# Tuning a nanobody against molybdenum cofactor biosynthesis protein D

The target is molybdenum cofactor biosynthesis protein D from Methanomicrobiales: MQIRVRAFARLREAIGGDLTLEVPRGATMAGLLAAVGEVSGEAHKALFGKNGELQGYVILMHNGRRVRRAEVETLALADGDEVALFPPVAGG

The starting binder is a nanobody, numbered sequentially rather than by an antibody scheme: QLQLVESGGGLVQAGGSMRLSCAASRNILNYAYGWHRQAPGKQRELVAKIGGGILIWADSVKGRFTISRDNTKNTVYLQMNSLKVEDTAVYYCAAASKATGTDYWGQGTQVTVSS

Co-folded model of the target and the binder:
Amino acid sequence: MQIRVRAFARLREAIGGDLTLEVPRGATMAGLLAAVGEVSGEAHKALFGKNGELQGYVILMHNGRRVRRAEVETLALADGDEVALFPPVAGG
Amino acid sequence: QLQLVESGGGLVQAGGSMRLSCAASRNILNYAYGWHRQAPGKQRELVAKIGGGILIWADSVKGRFTISRDNTKNTVYLQMNSLKVEDTAVYYCAAASKATGTDYWGQGTQVTVSS
């Protein structure tokens, strides 16, 4: 099952651009995000806090729709899905 | 400390193939392991990564590059086919620990694709 991941602004720098992931069928958004965090220590720090939870500032989109943090553990992905990661709007 | 040693880089003509190897000094089962590259004047980018039954690759190499590993030799491979001039970069082997968030990097190997 292939998922496209796009990262923007500071998250793009940490994650390294647009990615395709091959994941097992039945993978959830949480599993996908964990896999993206394995790209590097920079990617992991950008996505997860020290407690292992998704950073509160990450804006997460699934096929153009905003995903709430409560949905992350249960949202099942389908082949060909697109996930987008945005940081908050930069201050100043 | 995990040590990573890349090999296999060099000069190749466009359309050609090259295989990179990365030998790890210890067991790689607890790491997501893969390849990044940095072209002159550009940011380092992920090329491909393998770990936990998951494969990750940059869209720019999709269908052309294959990552694999041999756990008995603690070695990860990058098979690069249909090489393009834009694939020219220093290629770095990297490992990321899920438990600590610590990255380990090799020193890099130059890949140059000429037209």

The site combines a target strand, D18 to V23, with a helix bearing A35, E38 and V39. Binder L55 and W57, in CDR2, and framework residue D59 form backbone hydrogen bonds with the strand, while binder I54 and I56 rest against nonpolar side chains from both strand and helix.

Every structure and outcome here comes from computation, and nothing has been measured. Each variant is made from, and compared with, the best design so far, called the incumbent.

## CDR2 along the target strand

The W57N variant ranks far lower than the starting design. Tryptophan lies against target Q2, T20 and E22 and shares a backbone hydrogen bond with T20, whereas with asparagine the binder cannot be placed reliably. A small polar side chain may support this strand pairing poorly.

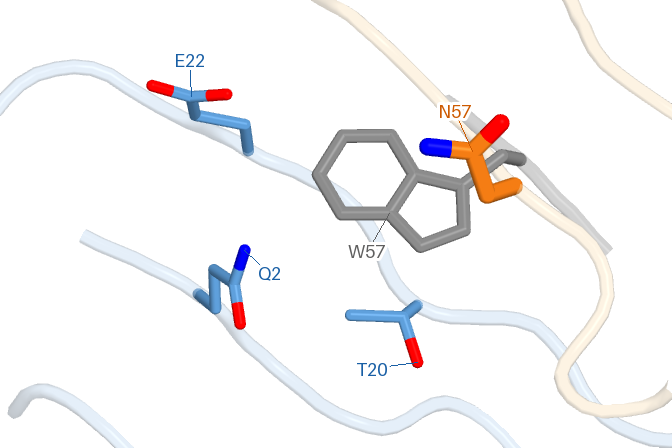
W57N beside target Q2, T20 and E22, with the old side chain gray, the new one orange and target residues blue. Throughout, dashed lines are the polar contacts of just the one model drawn; the discussion ignores those that don't recur across predictions.

I54L also brings a large predicted loss. Isoleucine touches target V23 and A35, and the leucine variant yields no trustworthy complex. The two residues match in size and differ in branching, so shape probably matters here as well as hydrophobicity.

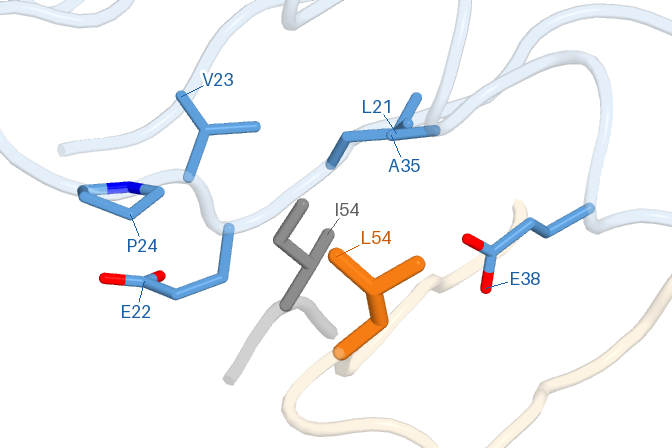
I54L with target L21, V23 and A35.

Changed together, L55V and I56Y rank worse. Binder L55 pairs with target E22, and I56 nestles against target L19, L21 and V39; the variant's placement is uncertain. Tyrosine may be too bulky for that patch, but either change could be responsible.

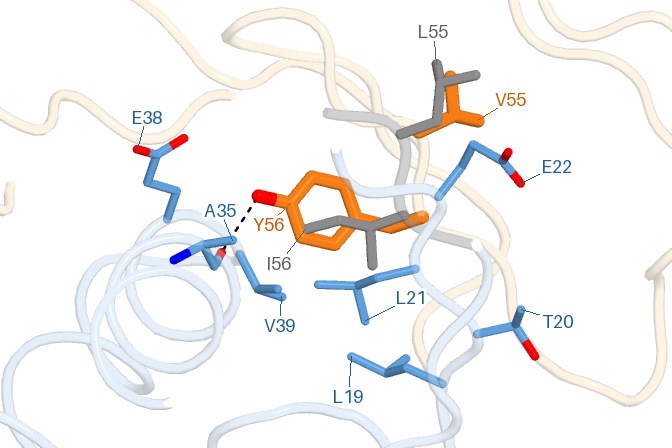
L55V and I56Y near target L19, L21, E22 and V39.

## Facing the target's helical stretch

With G51V, predicted affinity is higher, and this variant becomes the incumbent. Glycine hardly reaches target E38, while valine settles against it, plausibly filling a gap beside the glutamate's nonpolar stem. Binder I54 also picks up target L21, although W57 loses its packing against target Q2, T20 and E22.

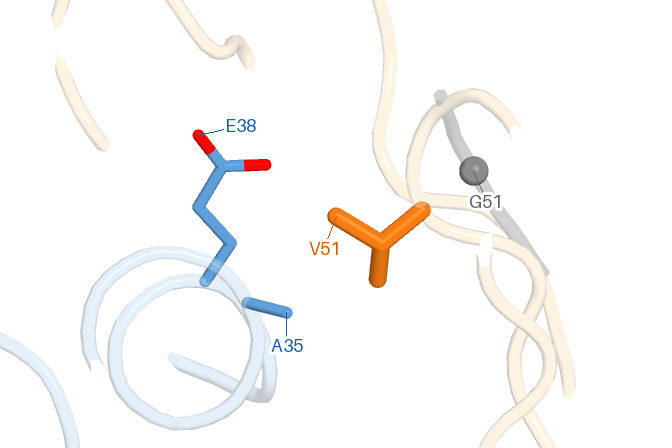
G51V beside target A35 and E38.

A96Y, in CDR3, ranks far higher and is carried forward. Alanine only grazes target E38, but tyrosine spreads across E38, S40, G41 and H44. The likely benefit is a broad ring covering surface that a methyl group cannot reach.

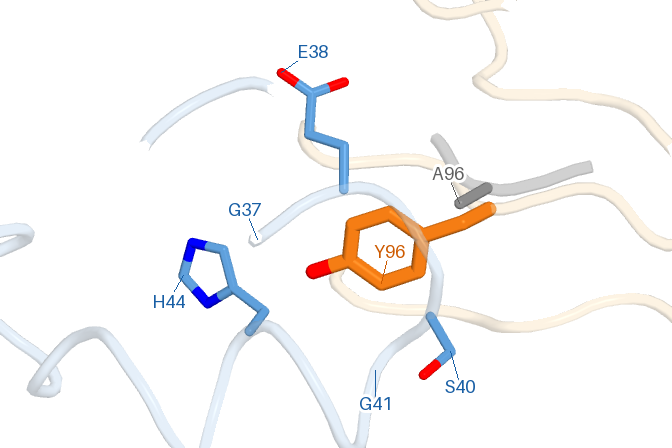
A96Y with target E38, S40, G41 and H44.

## Across the three binding loops

The variant combining Y33V and W57Y is expected to be a stronger binder, and both changes join the incumbent. Binder position 33 has no lasting target contact with either residue. Position 57 keeps its backbone bond to target T20 but gives up the contact with target E22 that tryptophan makes in the previous incumbent. That glutamate gains packing from binder L55 and a salt bridge with binder K62. This rearrangement may help, though neither change can be credited alone.

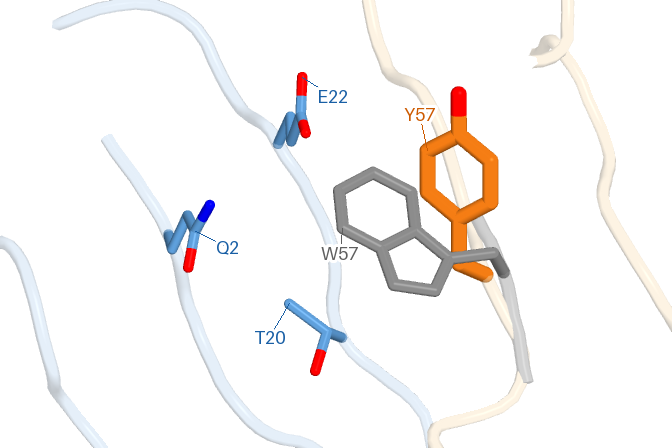
W57Y near target Q2, T20 and E22.

Y96N with K98N ranks far worse. Both asparagines hydrogen-bond to target E38, and position 98 still leans on it, but the broad packing at position 96 shrinks to target S40 alone. The new hydrogen bonds apparently cannot replace the ring's coverage, and losing lysine's positive charge near a glutamate may add to the cost.

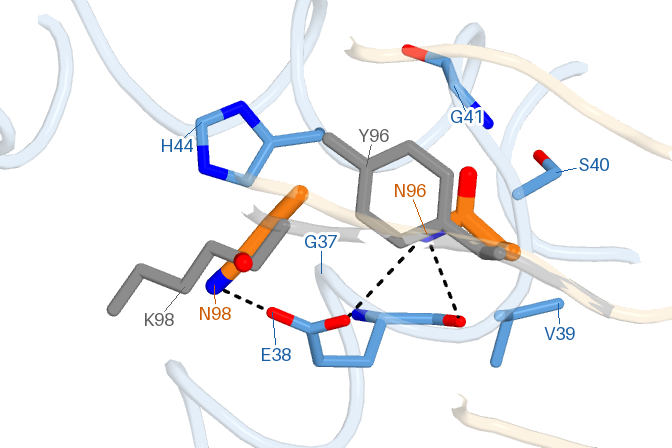
Y96N and K98N with target E38, S40, G41 and H44.

Predicted affinity is far lower for I54K plus L55Q. Position 54 leaves target L21, V23 and A35 for E22, while position 55 loses its backbone bond and all steady contact. The binder shifts, bringing its framework residues Q43, R44 and L46 to target E13, E42 and G16, respectively. A charge is probably unwelcome in the nonpolar patch, and new contacts in a displaced pose need not signal improvement.

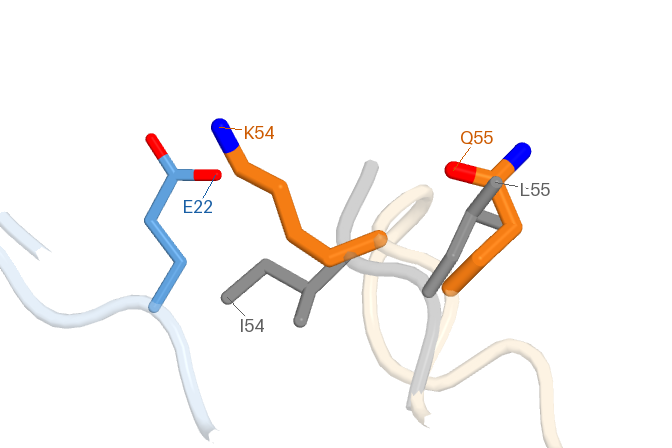
I54K and L55Q near target E22, with the old binder overlaid on the new pose.

A58K leaves the ranking about level, so the incumbent stays. Lysine, like alanine, only brushes target D18 and L19. Binder K62 gains packing against target E22, to no evident benefit.

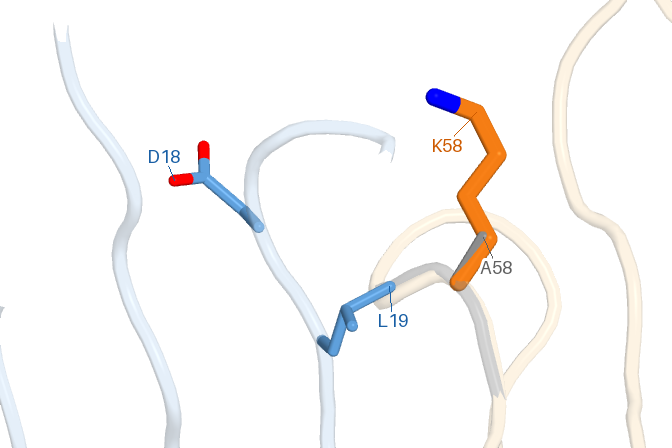
A58K beside target D18 and L19.

Pairing I56N with A58R gives a large predicted loss. Binder I56 sits against target L19, L21 and A35, while A58 is peripheral; the variant has no dependable pose. Since position 58 accepts lysine, the likelier cause is polar asparagine in a hydrophobic patch, though arginine is not tested alone.

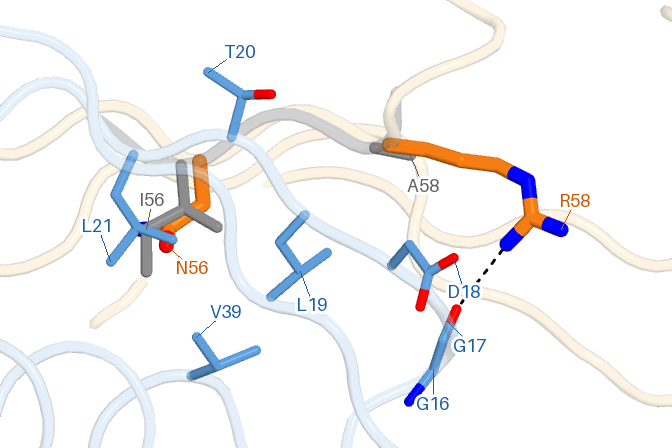
I56N and A58R near target D18, L19 and L21.

Y57L ranks about the same and is not adopted. The backbone bond to target T20 persists, while binder K62 trades its salt bridge with target E22 for a hydrogen bond to target Q2. Position 57 evidently needs no aromatic ring if another sizeable nonpolar side chain takes its place.

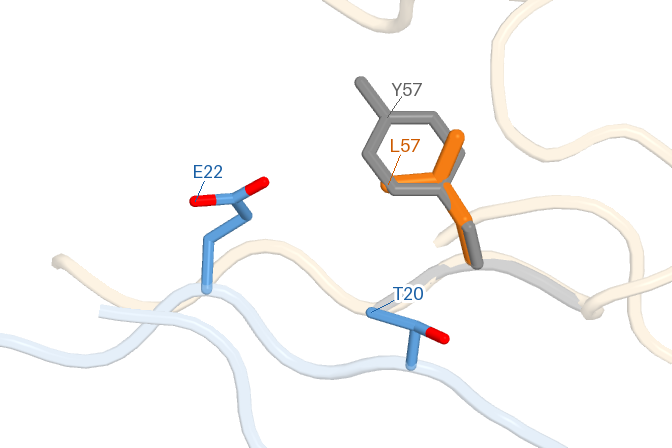
Y57L with target T20 and E22.

For I28V, in CDR1, predicted affinity is essentially unchanged, and the incumbent stands. Neither residue touches the target consistently, which would explain why removing one carbon matters so little.

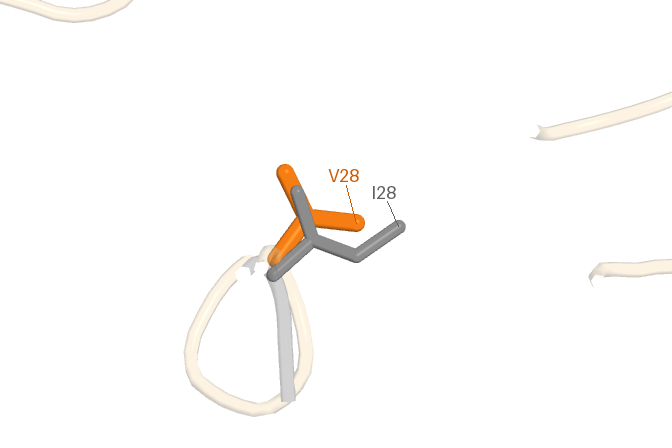
I28V, with no target residue close enough to be drawn.

## The nonpolar patch and its surroundings

V51F is expected to be a weaker binder. Valine in the incumbent meets target A35 and E38, whereas phenylalanine keeps only E38. Binder I54 also loses target L21, and binder I56 loses target A35. Taken with the glycine result, this suggests a preferred size: valine fills the space, while a ring disturbs its neighbours.

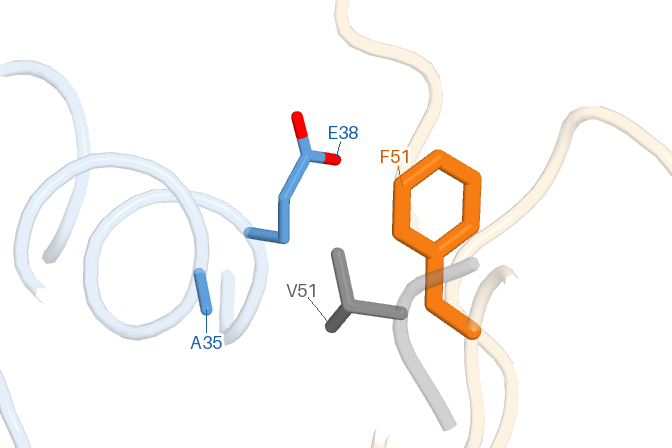
V51F beside target A35 and E38.

A32F and I56V together rank far lower. Position 32 touches target E38 before and after. Position 56 keeps target L19 and L21 but exchanges A35 for V39, and binder Y96 loses target H44. Added bulk at 32 or shorter reach at 56 could unsettle the fit, but these modest contact shifts do not fully explain so large a drop.

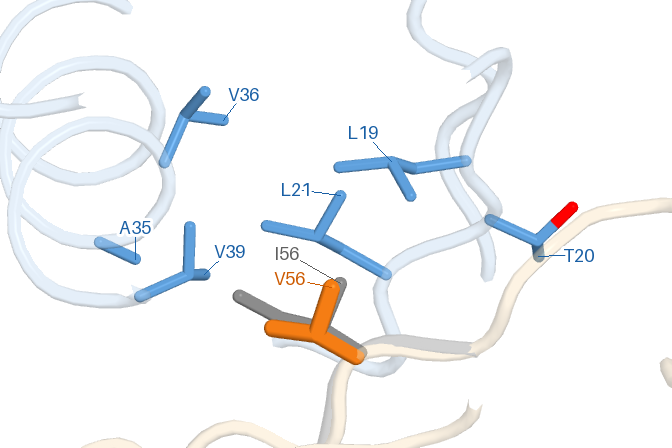
I56V among target L19, L21, A35 and V39.

A99G produces neither a clear predicted gain nor a loss, and is not kept. Although it lies in CDR3, this position makes no sustained target contact as alanine or glycine.

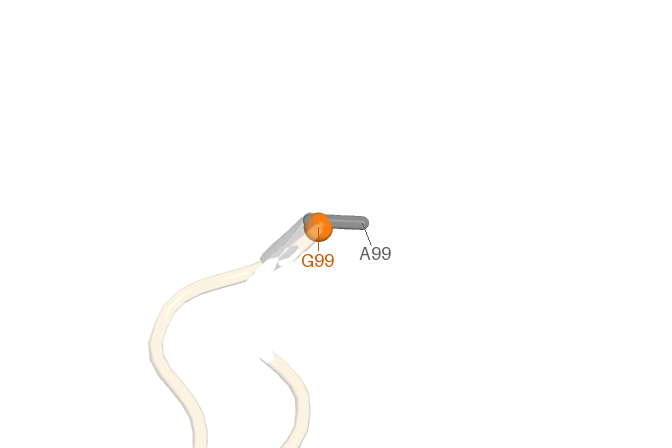
A99G, with no target residue near enough to show.

The combination of Y57E and A58Y ranks worse. Position 57 retains its backbone bond to target T20. Tyrosine 58 reaches much further than alanine, hydrogen-bonding to the backbone of target I15 and touching G16, G17 and L19. Meanwhile, binder L46, L55 and I56 lose packing against target L19, E22 and A35, respectively. The added contacts may come at the expense of established ones, or glutamate may be repelled by target E22; the pair cannot separate these explanations.

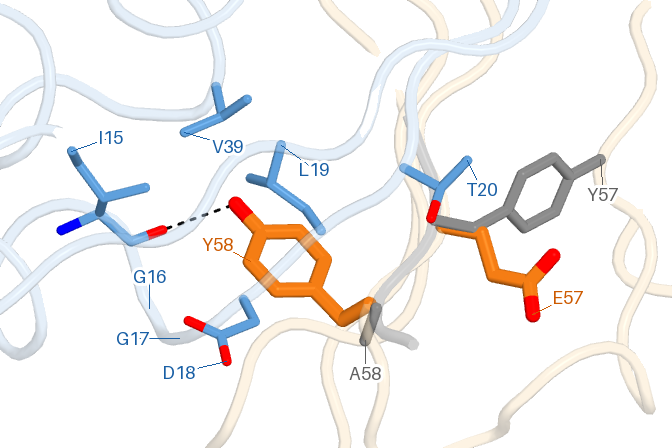
Y57E and A58Y near target I15, G16, G17, L19 and T20.

## The whole interface

The best design overall carries Y33V, G51V, W57Y and A96Y, and ranks far higher than the start: QLQLVESGGGLVQAGGSMRLSCAASRNILNYAVGWHRQAPGKQRELVAKIVGGILIYADSVKGRFTISRDNTKNTVYLQMNSLKVEDTAVYYCAAYSKATGTDYWGQGTQVTVSS

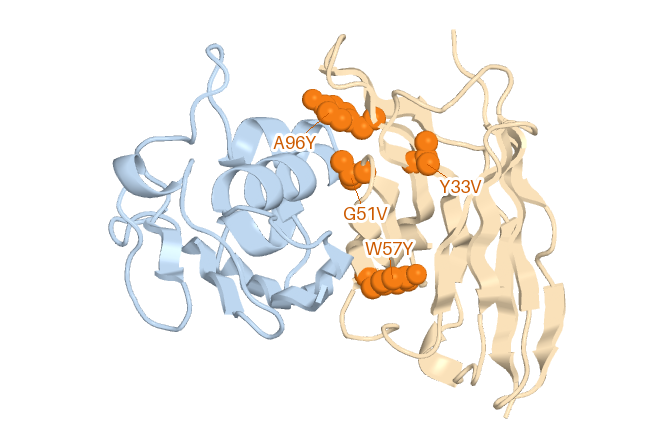
The final complex, with the target pale blue, the binder pale orange and side chains that differ from the start as orange spheres.

The predictions favor a binder that holds both the target's strand and its helical stretch. In the confidently modelled final complex, binder L55, Y57 and D59 pair through their backbones with target E22, T20 and D18. Salt bridges join binder D59 to target R4 and binder K62 to target E22, though neither binder residue is varied here.

Over target L19, L21, V23 and A35, the favored side chains are branched and nonpolar: isoleucine at binder positions 54 and 56, with a compact valine at 51. Tyrosine or leucine suits position 57. Tyrosine at 96, covering target E38, S40, G41 and H44, supplies the largest single predicted gain. The single changes tried at binder positions 28, 58 and 99 make little difference.

The predictions argue against leucine at binder position 54, asparagine at 57, and either glycine or phenylalanine at 51. With less certainty, because the changes come in pairs, they also discourage polar or charged residues at 54 and 56, resizing I56, and trading the ring at 96 for a small hydrogen-bonding group.